Nanobody mutants against the putative transcriptional regulator AlpA

The target is the putative DNA-binding transcriptional regulator AlpA from Hyphomicrobiales.

Target sequence: MNYHPELPASGFVTPQWVKRRYSISNSTMYSWLAQDYLPKTYRVGPRAVRFRVEDIREFEAKLLSAGKEG

Starting nanobody, numbered sequentially along the chain: QVQLQQSGGGLVQAGGSLRLSCAASGRTDSINLVGWFRQAPGKEREFVGGILLFESSATYADSVRGRFTISRDDAKATVYLQMNSLKPEDTAVYYCATVEGLVRLGKPENYDIWGQGTQVTVSS

A model of the two together, with the target as the first chain:
Amino acid sequence: MNYHPELPASGFVTPQWVKRRYSISNSTMYSWLAQDYLPKTYRVGPRAVRFRVEDIREFEAKLLSAGKEG
Amino acid sequence: QVQLQQSGGGLVQAGGSLRLSCAASGRTDSINLVGWFRQAPGKEREFVGGILLFESSATYADSVRGRFTISRDDAKATVYLQMNSLKPEDTAVYYCATVEGLVRLGKPENYDIWGQGTQVTVSS
Repeated sequence: MNYHPELPASGFVTPQWVKRRYSISNSTMYSWLAQDYLPKTYRVGPRAVRFRVEDIREFEAKLLSAGKEG
Repeated sequence: QVQLQQSGGGLVQAGGSLRLSCAASGRTDSINLVGWFRQAPGKEREFVGGILLFESSATYADSVRGRFTISRDDAKATVYLQMNSLKPEDTAVYYCATVEGLVRLGKPENYDIWGQGTQVTVSS
């Protein structure tokens, strides 16, 4: 199993961080974004987007649920 | 491709302990999570517990919380289910499962890679 980059305490993370964290391809990441499976991104420049750390934390917490709704 | 090989089941007296193993092979760097499920005769498959490997966080079904613990050995690409204080109602076939991706841990329909199952029998 590989090392995964740690989630920072606050701020934003890049699409590259997300791809490394979950060991996914660029196409997979954008497919998951289109399906609203990943948290939304925030535009920080003409071709630059980021993920809020707090949204990533909430997303990962939902994965830890026992499979019930919510 | 990822394959899961299970081991460690058997017969044990109530109050006893067993450790189940789930060894991954193939592209193990693509695994983000492992779920443990069990199925007793005449019942549906139920969630036991699961672990997110990117931060080593685990969750458990209420029926086993405090008695079962999930751990891992990254060098062996293996996840373990330590079962303590076993009861006759824990008797079941136990399965580990994973998926290439991210799913909520407790939904068996979201997993597409399953271990072969191992019988655990707890006698009173």

All structures and binding outcomes here are computed predictions, and none has been measured.

For the D29G+R104D mutant, we'd expect weaker binding than for the starting nanobody, which remains the incumbent. Originally, D29 in CDR1 hydrogen-bonds through its backbone to target S23, while R104 in CDR3 grazes a stretch including target K62, S65 and K68. The mutant has no reliable pose, so the loss cannot be assigned to the more flexible glycine or to the charge reversal.

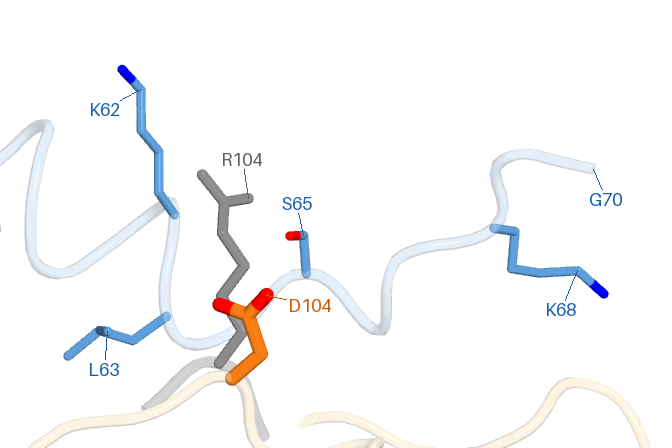
R104D near target K62, L63, S65, K68 and G70, with the old side chain gray, the new one orange and target residues blue, as in all close-ups. Here and below, any dashes link polar atoms that lie close in one sampled model; the text follows the consensus of the predictions, so the two can differ.

Once S57R is made, the predicted interaction is preserved at the incumbent's level, and the mutation is not kept. Serine and arginine both rest against target L64 from CDR2. A leucine offers the added charge no partner, which may be why nothing is gained.

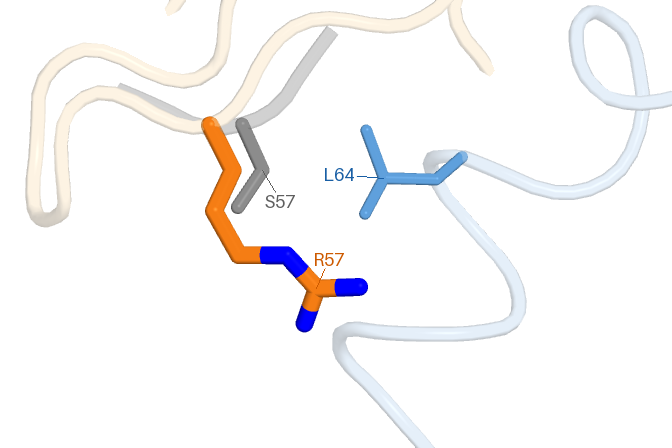
S57R beside target L64.

The sequence containing L52Y is predicted to bind far more loosely than the incumbent and is dropped. L52 in CDR2 packs against L63 and L64, hydrophobic residues on a target helix. Tyrosine yields no dependable pose, plausibly because its large, rigid ring fits poorly where leucine sat.

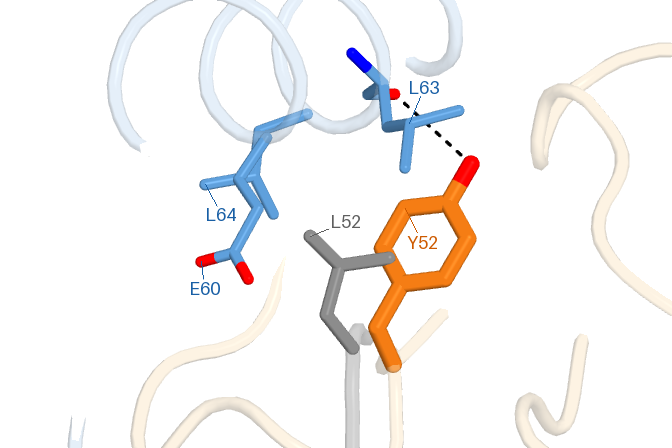
L52Y with target E60, L63 and L64.

Relative to the incumbent, L52F is predicted to bind worse, so leucine stays. Again the model cannot place the binder with confidence. Phenylalanine is as hydrophobic as this site could ask, which suggests that shape matters against target L63 and L64. Tyrosine's hydroxyl may account for its larger penalty.

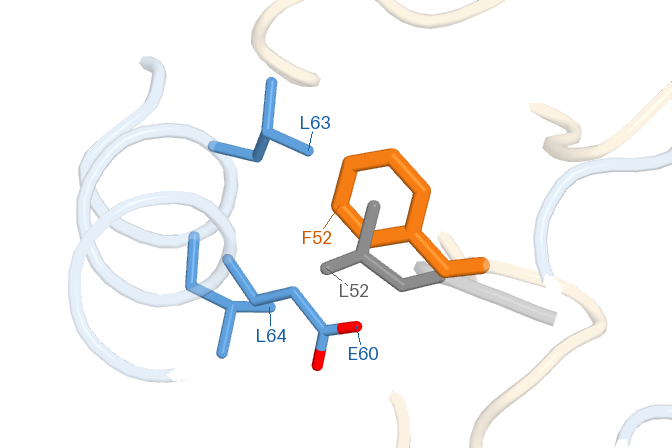
L52F with target E60, L63 and L64.

For D29N, we'd expect binding on par with the incumbent's, and the mutation is set aside. The backbone hydrogen bond to target S23 fades to a glancing contact, and binder T59 loses its hydrogen bond to the backbone of target L64. Neither these bonds nor the charge at position 29 appears essential.

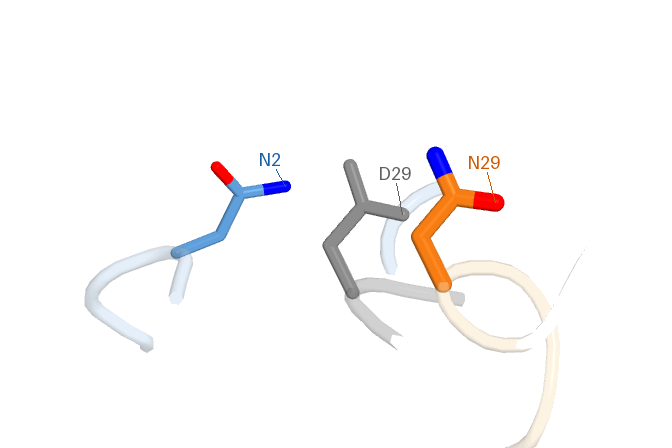
D29N with target N2.

Once K107E is made, the modelled interaction holds steady, and the incumbent stands. K107 in CDR3 only brushes target G67, and glutamate makes no lasting contact. A position so peripheral seems indifferent to the sign of its charge.

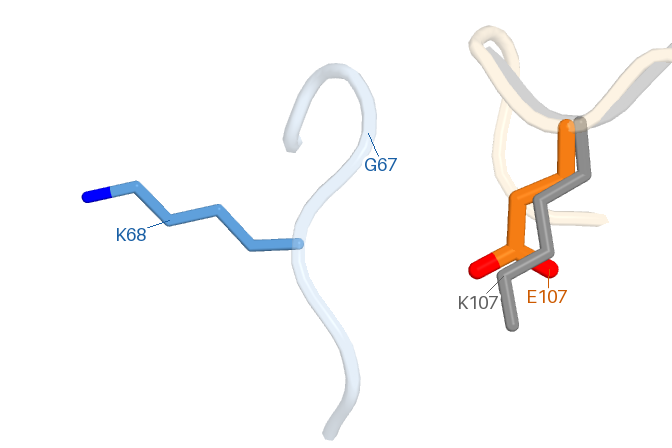
K107E near target G67 and K68.

The sequence containing G106I is predicted to bind as tightly as the incumbent and is not adopted. Glycine skims target S65, A66 and G67, whereas isoleucine packs on A66, and binder R104 gains hydrogen bonds to the side chain and backbone of target S65. The contacts do not explain why these additions bring no benefit.

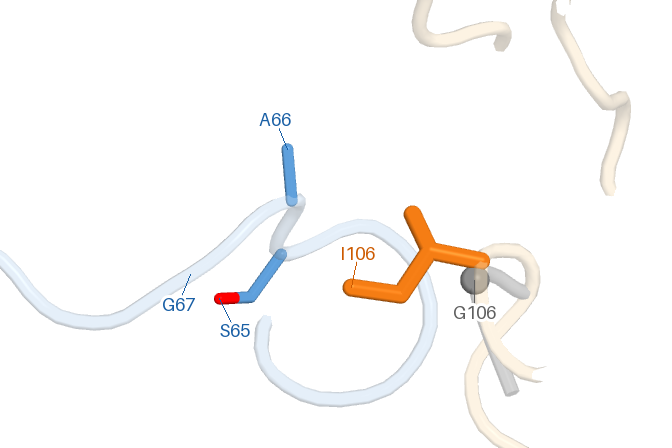
G106I beside target S65, A66 and G67.

Relative to the incumbent, G101L+L102I is expected to bind worse, and both mutations are discarded. G101 in CDR3 lightly touches target W32. L102 nestles among target Y22, W32, Y37, F59 and L63, and its backbone hydrogen-bonds to Y37. No convincing pose remains. Isoleucine's branching near the backbone might spoil that fit, but the new leucine at 101 could also be responsible.

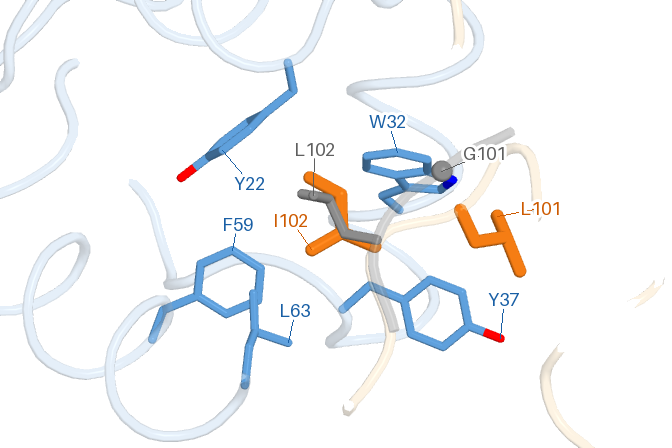
G101L+L102I with target Y22, W32, Y37, F59 and L63.

For the L53E+R104L mutant, we'd expect weaker binding than the incumbent's, so it goes no further. L53 in CDR2 packs on target M1, and R104 lies loosely along the target's C-terminal stretch. The mutant's pose is uncertain. Both mutants that replace R104 fare worse in the predictions, hinting that arginine is useful, but each carries a second mutation.

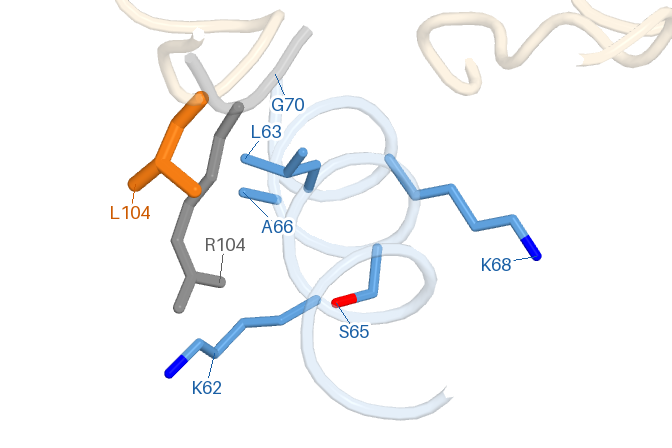
R104L near target K62, L63, S65, A66, K68 and G70.

Once E55D is made, the predicted interaction is strengthened, and this mutant becomes the incumbent. E55 in CDR2 sits near the like charge of target E60. Aspartate is still close to E60 but forms a salt bridge with target R21, and neighbouring binder F54 adds packing on target L63. The shorter side chain apparently positions its carboxylate where an opposite charge can offset the repulsion.

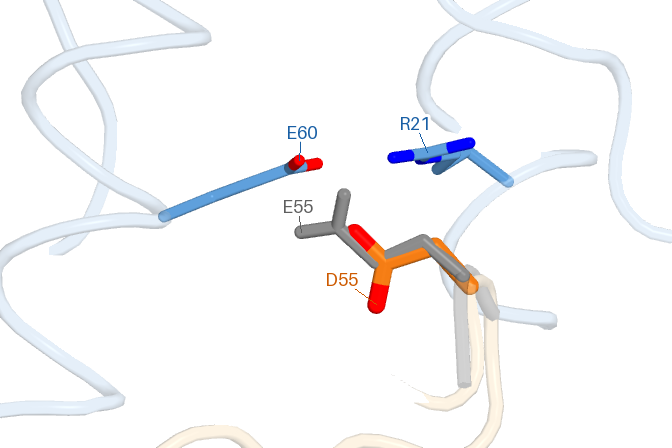
E55D with target R21 and E60.

The sequence containing N32V+L52I is predicted to bind far more loosely than the incumbent and is rejected. N32 in CDR1 packs on target Y22 and hydrogen-bonds to its backbone, a bond that valine's side chain cannot make. Isoleucine also reshapes the contact with target L63 and L64. With no trustworthy pose, either mutation or both could be at fault.

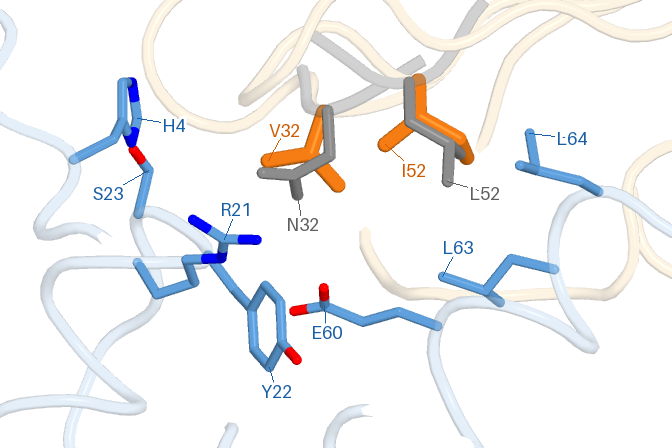
N32V+L52I with target H4, R21, Y22, S23, E60, L63 and L64.

Relative to the incumbent, A58T is predicted to bind about the same and is not retained at this step. Either residue makes only marginal contact with target L64 from CDR2. Elsewhere, binder L102 gains packing on target Y37 while binder L105 loses packing on target L63, shifts that may cancel out.

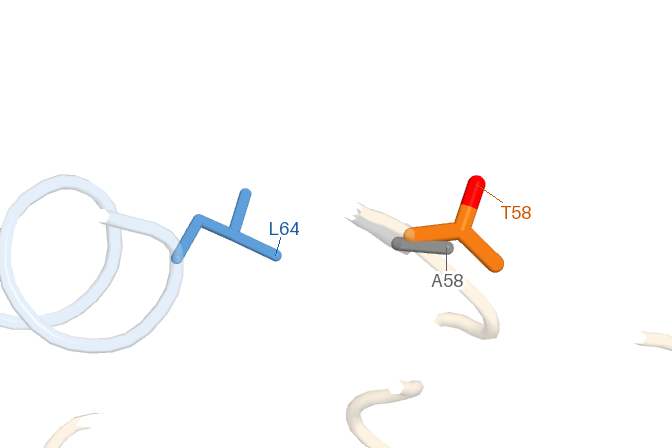
A58T beside target L64.

For G101R, we'd expect stronger binding than the incumbent's, and it joins E55D in the new incumbent. Where glycine hardly reaches target W32, arginine packs on both W32 and Y37. Its long chain and flat, charged tip suit aromatic rings, so covering this surface is a likely source of the gain.

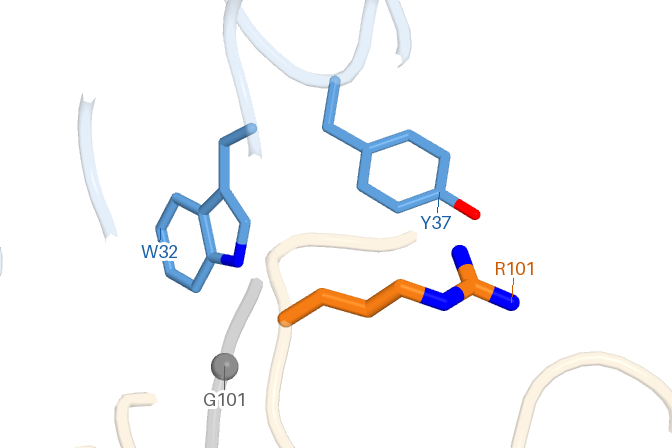
G101R with target W32 and Y37.

Once S30G+A58T is made, the modelled interaction is strengthened, and both mutations pass into the incumbent. S30 in CDR1 only grazes target S23, but G30 forms a backbone-to-backbone hydrogen bond with it, perhaps because glycine lets the loop bend closer. T58 stays at the fringe of target L64. Since A58T alone was neutral on the previous incumbent, S30G is the likelier cause.

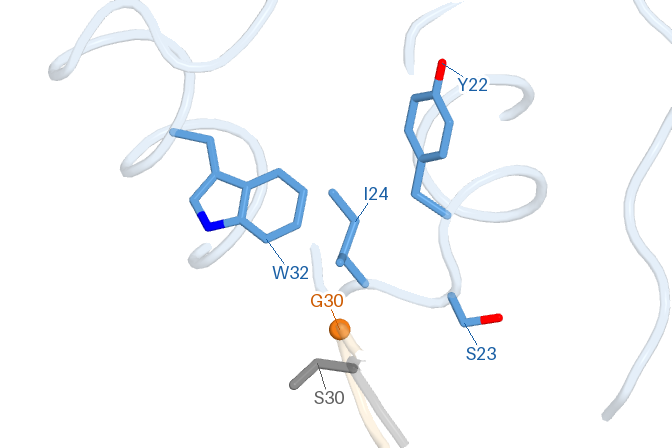
S30G with target Y22, S23, I24 and W32.

The sequence containing S57V is predicted to bind with unchanged tightness, leaving the incumbent in place. Valine packs on target L64 as serine does, while binder T59 loses its hydrogen bond to that residue's backbone. With arginine also neutral earlier, position 57 looks tolerant of quite different side chains.

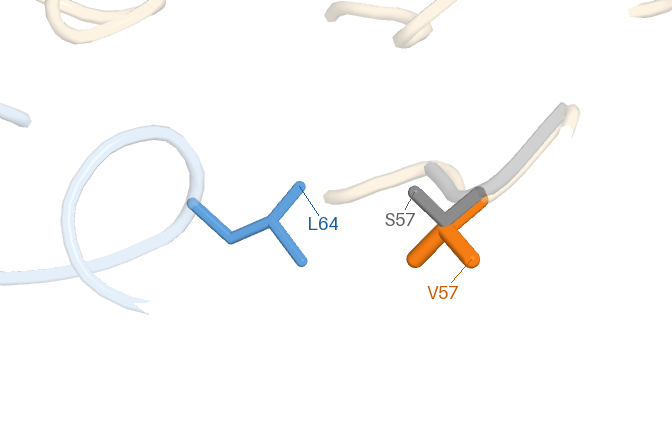
S57V beside target L64.

Relative to the incumbent, the reversion R101G is predicted to bind worse, so arginine stays. R101 packs on target Y37 in this background, and glycine leaves only a faint touch on target W32. This supports the inference that the side chain's contact with the aromatic surface is valuable.

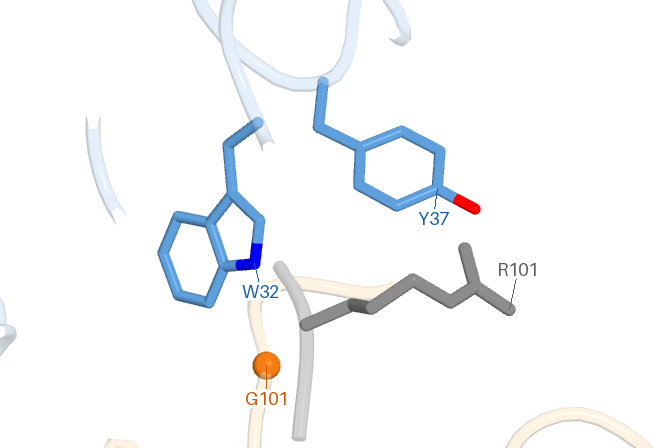
R101G with target W32 and Y37.

For S56T, we'd expect binding on par with the incumbent's, and the mutation is left out. Neither residue at this CDR2 position keeps contact with the target, so the extra methyl group presumably has nothing to act on.

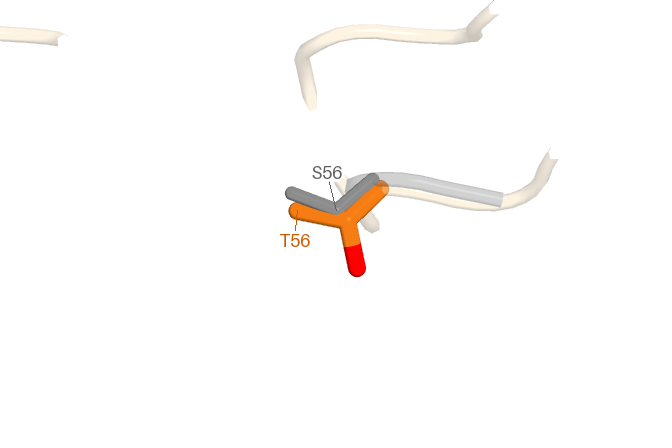
S56T, with no target residue close enough to be drawn.

The best design carries S30G+E55D+A58T+G101R. It has a confidently modelled interface and is predicted to bind far better than the starting nanobody.

Final sequence: QVQLQQSGGGLVQAGGSLRLSCAASGRTDGINLVGWFRQAPGKEREFVGGILLFDSSTTYADSVRGRFTISRDDAKATVYLQMNSLKPEDTAVYYCATVERLVRLGKPENYDIWGQGTQVTVSS

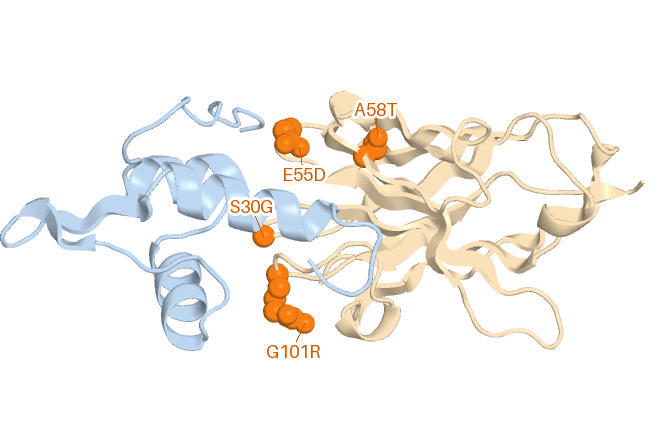
The final complex, with the target pale blue, the binder pale orange and side chains that differ from the start as orange spheres.

The predictions favor a binder that covers the target's hydrophobic residues with closely fitting side chains. Binder L102 sits among target Y22, W32, F59 and L63, with the long R101 alongside on target Y37. Binder L52 and L105 meet the target's L63 and L64, while the aromatic F54 spans target H4, R21, Y22, E60 and L63. L105 and F54 were never varied, so their importance rests on contacts alone.

Around this core, the predictions favor a short acidic side chain at binder position 55 to pair with target R21, and probably glycine at 30 for the backbone bond to target S23. Binder N32 and T59 hydrogen-bond to the backbones of target Y22 and L64, and binder R104 bonds to target S65 and packs on E69.

The clearest things to avoid are aromatic rings at binder position 52 and glycine at 101. Replacing binder N32, L53, L102 or R104 also looks risky, though each was changed only in a double mutant. The single mutations tried at binder positions 29, 56, 57, 58, 106 and 107 make little predicted difference.